Side-chain recognition between a minibinder and a DUF3617 family protein

The target was a DUF3617 family protein from Sphingomonadaceae, and the sequence used may represent a single domain of it.

Target sequence: MKDGGYRMTTGLHALRVAVTMLIAASPTASQALSAPPLKGLEPGEWELRERPEEGERGGVRNICLADMRQLIQLRHARNSCKRLTVDESAKRLAISYDCAGAGGGRTDIRIETPRLVQIRSQGVADGAPFSFSMEARRIGACH

The site lay mainly on the target's β-strands, where glycines, a valine, a proline and a glutamine sat among charged side chains. The binder was a 73-residue miniprotein containing four strands and a helix.

Starting binder sequence: DDNYYFLQIFVYYKNPKDSPPIYEELVPKEEFTDEKADEIIEKYVKEYKKDKKADYIYVYDNKKMKWKEIKLN

Predicted structure:
Amino acid sequence: MKDGGYRMTTGLHALRVAVTMLIAASPTASQALSAPPLKGLEPGEWELRERPEEGERGGVRNICLADMRQLIQLRHARNSCKRLTVDESAKRLAISYDCAGAGGGRTDIRIETPRLVQIRSQGVADGAPFSFSMEARRIGACH
Amino acid sequence: DDNYYFLQIFVYYKNPKDSPPIYEELVPKEEFTDEKADEIIEKYVKEYKKDKKADYIYVYDNKKMKWKEIKLN
Repeated sequence: MKDGGYRMTTGLHALRVAVTMLIAASPTASQALSAPPLKGLEPGEWELRERPEEGERGGVRNICLADMRQLIQLRHARNSCKRLTVDESAKRLAISYDCAGAGGGRTDIRIETPRLVQIRSQGVADGAPFSFSMEARRIGACH
Repeated sequence: DDNYYFLQIFVYYKNPKDSPPIYEELVPKEEFTDEKADEIIEKYVKEYKKDKKADYIYVYDNKKMKWKEIKLN
């Protein structure tokens, strides 16, 4: 193939899993810290307003959020996935998540207020790529 | 992350449970060209094409905000 301008990494990347799977045995000093920016978000009923894509009207739906970390995996809501914080600041969080054979993704959250965030996510779910942008806004308490 | 773009690389096996973890390749914005992206992608193509159980690769290019699909076997 082609035009061999490419440098190839042989074998090594295929086993990234082995390194990370060994043990989060311990004190996951990172659990609370893995999503500190989300701690300031208010739980409750949130309106998720998806930006329109080419030729389609964007969707709006409501969801009751008790654990605001649920915003990380909206396309993998029922999967237990491994998460890695890629970038973090007071107002931004970027997390990569891997659900093994169910796919995975990366989610970027920009926090505008405790009740308003912008979300961009892309990945693979159900064997197909996805991408979306949405505004999530708290509209009240859950029932 | 203000200083880089990334490629997300999903290598998908014919049996999805065999698929490796997701790869992310971070590239400084000043160095992120189409040629650099192709160079990185070809590393994965060459490696995984050796394994007949590997099926395809999806790549998300963060600079272009677009997907590419590459059939392996």

All structures and outcomes described here were computed, and no affinity was measured. Each trial made one or two substitutions in the reference, meaning the best design up to that point, and was compared with it. Substitutions are always in the binder, and target residues are identified as such.

1. E39F, in the helix, was expected to reduce affinity. E39 had made no consistent contact with the target, and with phenylalanine in its place the binder could not be positioned reliably. The contacts did not explain the result, and the starting design remained the reference.

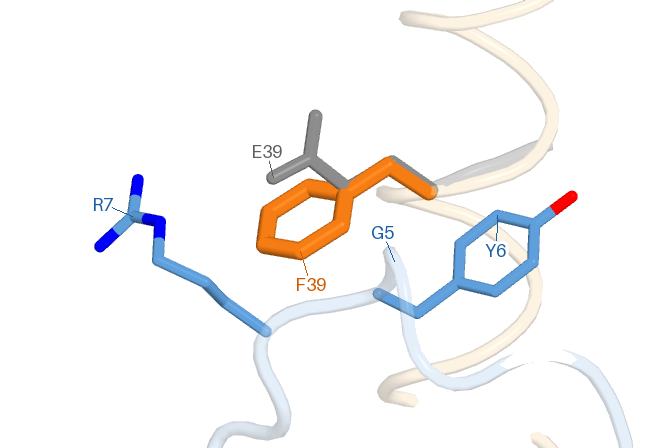
E39F is overlaid on the reference pose near target G5, Y6 and R7, with the old side chain gray, the new one orange and target residues blue. Only one of the repeated predictions is pictured each time, with dashes for its possible hydrogen bonds; some don't hold up in repeat predictions, and the text doesn't count them.

2. I22M in strand 2 and Y44T in the helix together raised predicted affinity. I22 had rested on target D98 and G104 and formed a backbone hydrogen bond with that aspartate. In a shifted pose, the longer, more flexible M22 lay against target G105, and binder Q8 gained a hydrogen bond to the backbone of target Q122. Y44 had grazed target M8, whereas T44 had no regular partner. This trial could not separate the two effects, and both substitutions were carried forward.

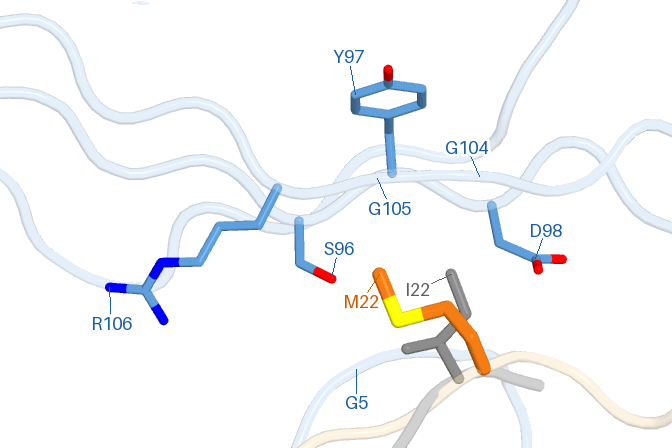
I22M is shown with target Y97, D98, G104 and G105.

3. Predicted affinity was lower with Y60F, in strand 3. Both rings lay against target Q122, but only tyrosine could form the hydrogen bond to target R120. Losing that bond probably mattered in this pose, even though binder Q8 gained packing against target Q122. Tyrosine was retained.

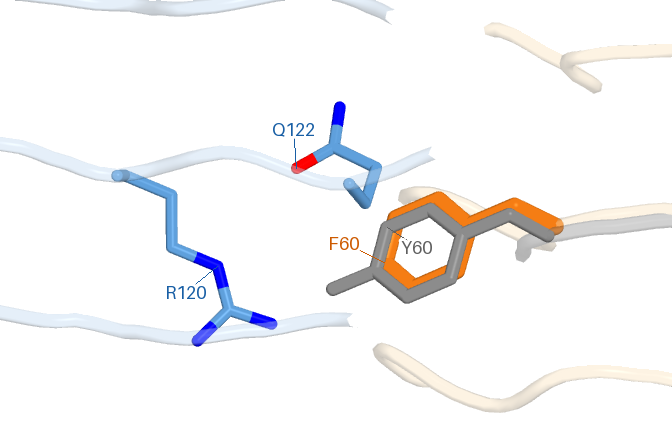
Y60F is shown with target R120 and Q122.

4. P16T, in the loop between strands 1 and 2, was expected to hurt greatly. Proline had sat against target G101, and the threonine variant gave no dependable model of the complex. Because proline restricts its own backbone, it may have held the loop in a suitable shape as well as supplying a contact. The reference was unchanged.

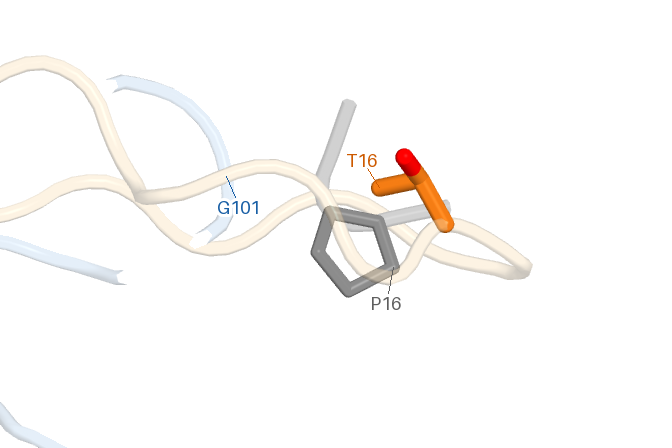
P16T is overlaid on the reference pose beside target G101.

5. F10V, in strand 1, lowered predicted affinity sharply. F10 had covered target G104, G123 and V124, while the variant's placement was uncertain. Glycines leave the backbone of a sheet exposed, offering a flat surface for an aromatic ring. Valine, although hydrophobic, was probably too short to cover it, and F10 stayed.

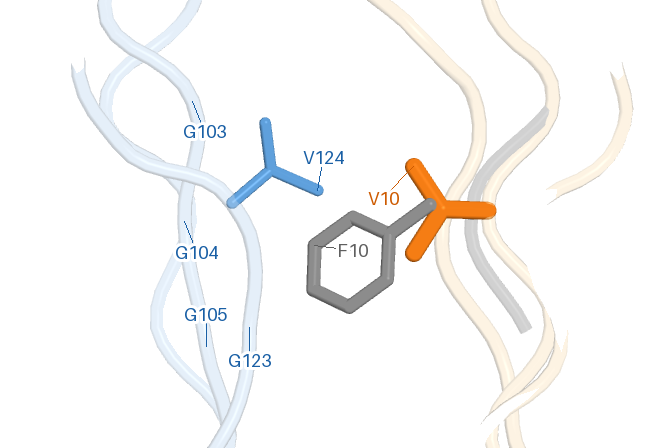
F10V is shown with target G104, G123 and V124.

6. Combining F6Y in strand 1 with Y58H in strand 3 gave much lower predicted affinity. F6 had leaned on target R106. Y58 had packed against target V124 and P129 and hydrogen-bonded to the backbone of target G127. Both substitutions made a contacting ring more polar, but no reliable pose emerged and either could have been responsible. Neither was kept.

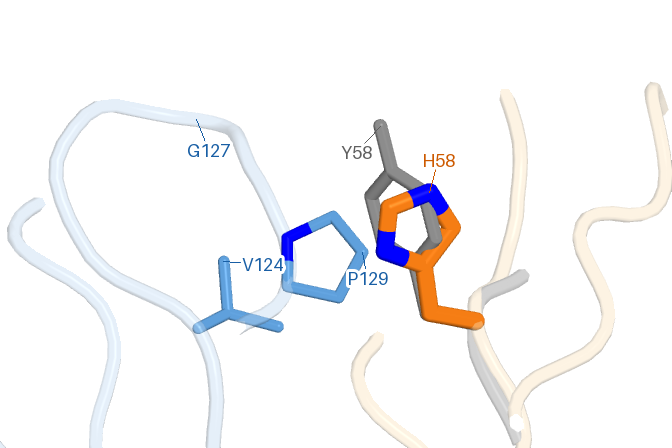
Y58H is overlaid on the reference pose near target V124, G127 and P129.

7. P21D, in strand 2, was expected to enhance affinity greatly. Proline had only brushed target D98, and aspartate found no steady partner, so direct contacts did not explain the gain. The pose moved, however, bringing binder F6, Y12 and M22 against target Q122, V124 and D98, respectively. Binder Q8 lost its hydrogen bonds to target Q122, and binder M22 left target G105. Proline lacks the amide hydrogen used in strand pairing, so its removal may have let the sheet settle differently. This variant became the reference.

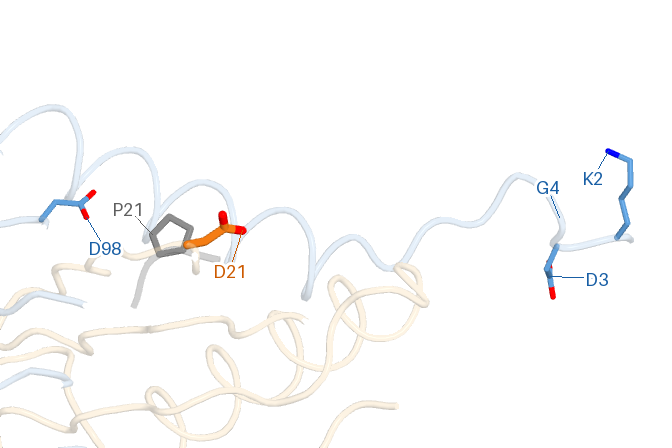
P21D is shown with target K2, D3, G4 and D98.

8. With Q8L, in strand 1, predicted affinity was higher. Glutamine by now only skimmed target G105, R106, Q122 and G123. Leucine packed against target Q122, and in the adjusted pose binder M22 reached target Y97. An amide without hydrogen-bond partners is costly to shield from water, so a nonpolar side chain plausibly suited this position better. L8 was carried forward.

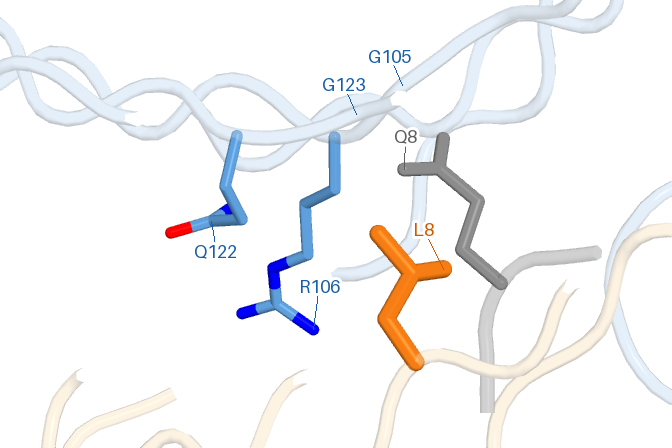
Q8L is shown with target G105, R106, Q122 and G123.

9. Y60F, repeated in the new reference, left predicted affinity about the same. Again the ring stayed on target Q122 and the hydrogen bond to target R120 disappeared. This time the pose shifted, placing binder M65 against target R120 and binder Y48 against target L12. Those contacts may have offset the loss, which would explain the difference from trial 3. The reference kept Y60.

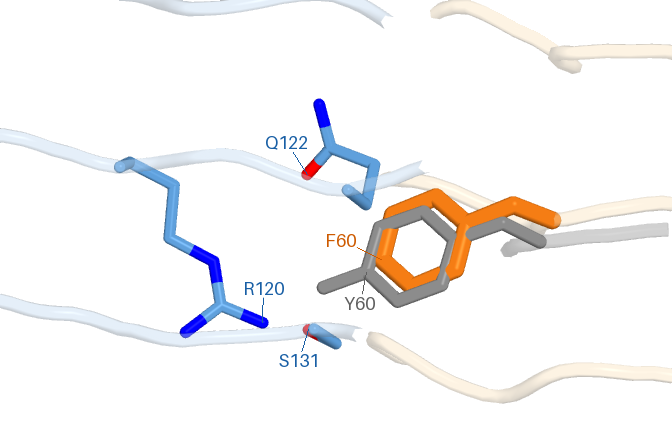
Y60F is shown with target R120, Q122 and S131.

10. T44Y, which restored the starting residue in the helix, was expected to hurt. Neither side chain engaged the target consistently, so the effect was presumably indirect. As the pose changed, binder L8 met target G105, and binder E24 gained a hydrogen bond to target S96 and packing against target R106, while binder M22 lost target Y97. These exchanges gave no clear explanation, but the comparison supported threonine in this background, and it was retained.

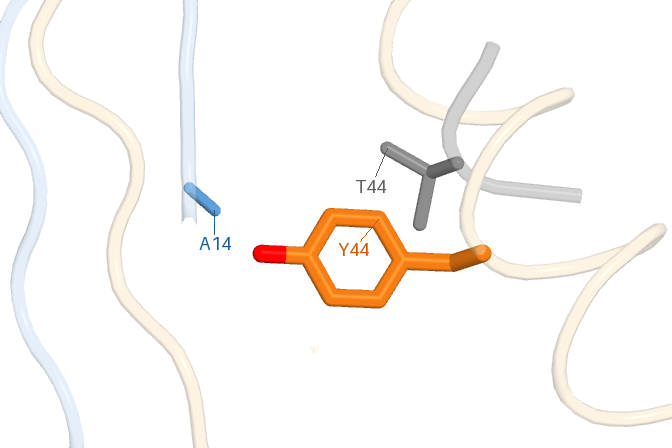
T44Y is shown with target A14.

11. Predicted affinity was far lower with M22E, in strand 2. Methionine had stretched across target Y97, D98, G104 and G105, whereas the variant had no convincing bound arrangement. Glutamate would put a negative charge beside the target's aspartate and against a surface offering little to neutralize it, a likely reason for the loss. M22 stayed.

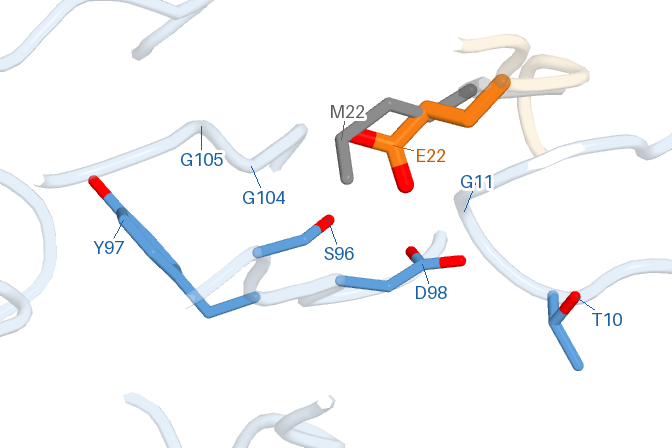
M22E is overlaid on the reference pose near target Y97, D98, G104 and G105.

12. D1P at the amino terminus and F6R in strand 1 were together expected to reduce affinity severely. D1 had touched target D87 despite their like charges, and F6 had lain against target R106 and Q122. The variant could not be placed with confidence. Arginine beside target R106 may have introduced a repulsion that outweighed any relief at the terminus, although the substitutions were not tested separately. Both were discarded.

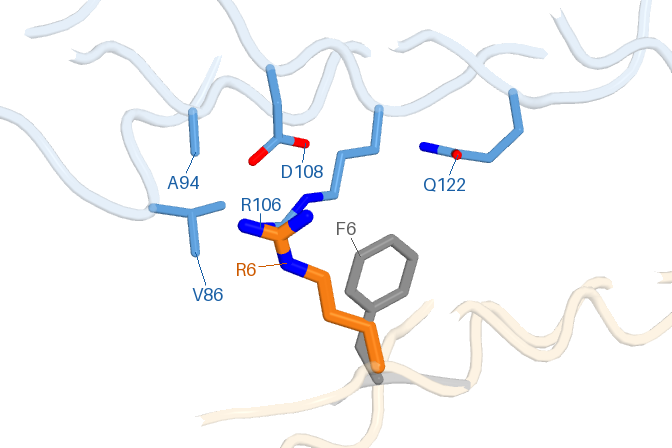
F6R is overlaid on the reference pose near target V86, R106, D108 and Q122.

13. F6L on its own gave much lower predicted affinity. No trustworthy pose showed whether leucine could take over the contacts with target R106 and Q122. Arginine and glutamine end in planar groups that pack well against an aromatic face, which suggested that hydrophobicity alone was insufficient here. Phenylalanine was retained.

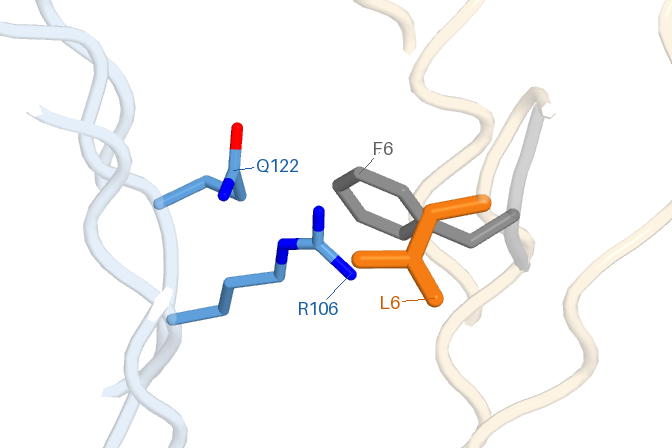
F6L is overlaid on the reference pose beside target R106 and Q122.

14. The pairing of D21E in strand 2 with Y58Q in strand 3 was expected to hurt greatly. In the current reference, D21 packed against target R16 and formed a salt bridge with it, but E21 merely grazed target T9. Q58 kept only a light touch on target V124 and P129 and lacked tyrosine's hydrogen bond to target G127. The pose also shifted, with binder L8 and M65 gaining target G105 and R120, respectively, and binder M22 losing target Y97. Either substitution could have driven the decline, and neither was adopted.

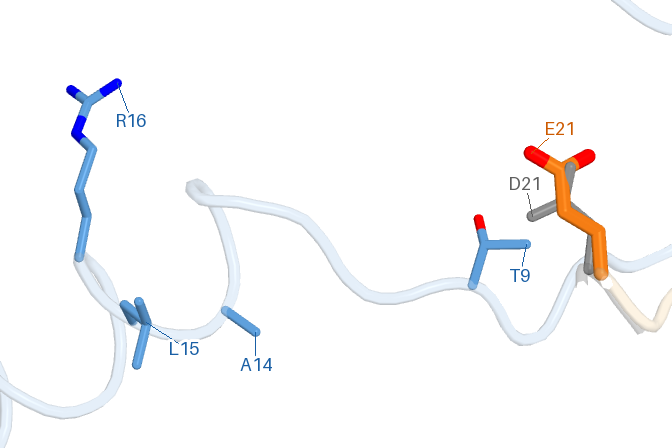
D21E is shown with target T9, A14, L15 and R16.

15. E24G, in strand 2, lowered predicted affinity. The salt bridge to target R106 vanished, and in an altered pose glycine formed a hydrogen bond between its backbone and that of target Y6. Binder L8 also met target G105, and binder Y48 met target H13. These additions apparently did not repay the lost charge pair, and glycine may also have loosened the strand. E24 was kept.

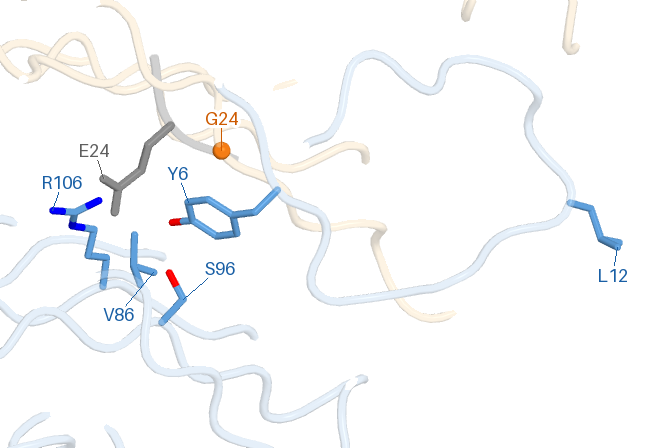
E24G is shown with target Y6, S96 and R106.

16. Y58A in strand 3, made with K66S in strand 4, was expected to reduce affinity sharply. The resulting complex was too uncertain to interpret. Alanine would be too small to replace tyrosine against target V124 and P129 and has no hydroxyl for target G127, while K66 had had no persistent target contact. Position 58 was therefore the likelier cause, though it was not isolated. The reference stood.

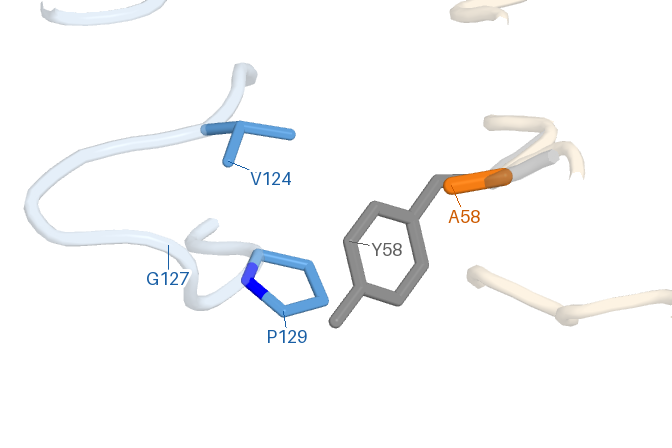
Y58A is overlaid on the reference pose near target V124, G127 and P129.

17. Predicted affinity fell steeply with F10Q, in strand 1. As with valine, removing the ring from target G104, G123 and V124 left no reliable pose. That both a small nonpolar residue and a longer polar one fared badly pointed to a need for broad, flat, nonpolar coverage. F10 remained.

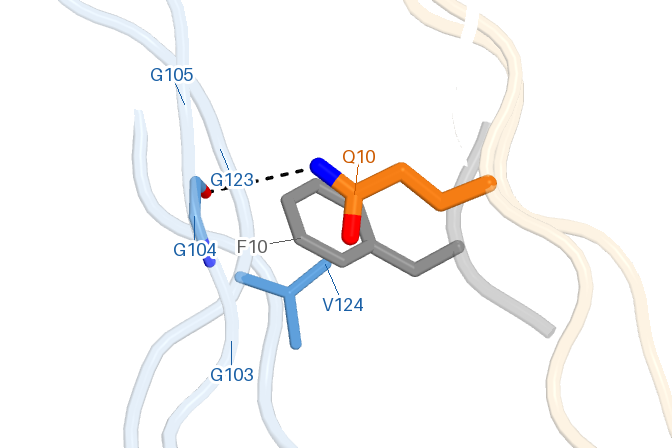
F10Q is shown with target G104, G123 and V124.

18. L26K in strand 2 and Y58F in strand 3 together gave lower predicted affinity. L26 had brushed target R106, and in the shifted pose lysine made similarly marginal contact with target V86 and R106. F58 preserved the packing against target V124 and P129 but lost the hydrogen bond to the backbone of target G127. The missing hydroxyl, the positive charge near an arginine, or both may have been responsible. The pair was not kept.

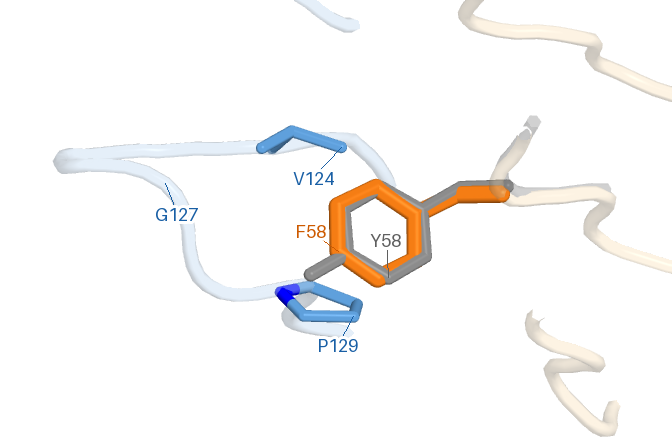
Y58F is shown with target V124, G127 and P129.

The best design overall was the reference established in trial 8, carrying Q8L, P21D, I22M and Y44T. Its predicted affinity was far higher than that of the start, and its interface was modelled with confidence.

Final binder sequence: DDNYYFLLIFVYYKNPKDSPDMYEELVPKEEFTDEKADEIIEKTVKEYKKDKKADYIYVYDNKKMKWKEIKLN

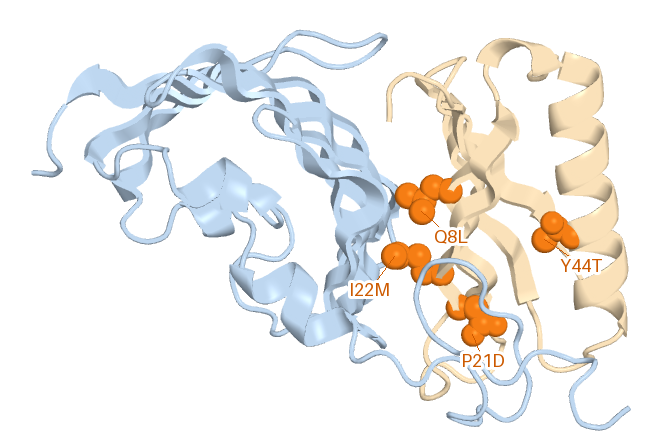
The whole final complex is shown with the target pale blue, the binder pale orange and the side chains that differ from the start as orange spheres.

Against this target, the predictions favored a binder sheet presenting aromatic side chains to the target's strands. The clearest preferences were for phenylalanine at binder position 10, over target G104, G123 and V124, and at position 6, against target R106 and Q122. Tyrosine at 58 combined packing on target V124 and P129 with a backbone hydrogen bond, although it was only ever changed alongside another residue. Binder W67 covered target Q122, G123, V124 and P129 but was not varied.

Around these rings, the predictions favored leucine at binder position 8, an uncharged side chain such as methionine at 22, proline in the loop at 16, and glutamate at 24 to pair with target R106. Aspartate was much preferred to proline at 21, even before its salt bridge with target R16 appeared, and threonine was preferred to tyrosine at 44 without any steady contact. The value of the hydroxyl on binder Y60 depended on the background. The changes to avoid were shrinking the central rings or replacing them with polar side chains, removing the loop proline or the salt bridge to target R106, and placing a like charge beside target D98 or, less certainly, target R106.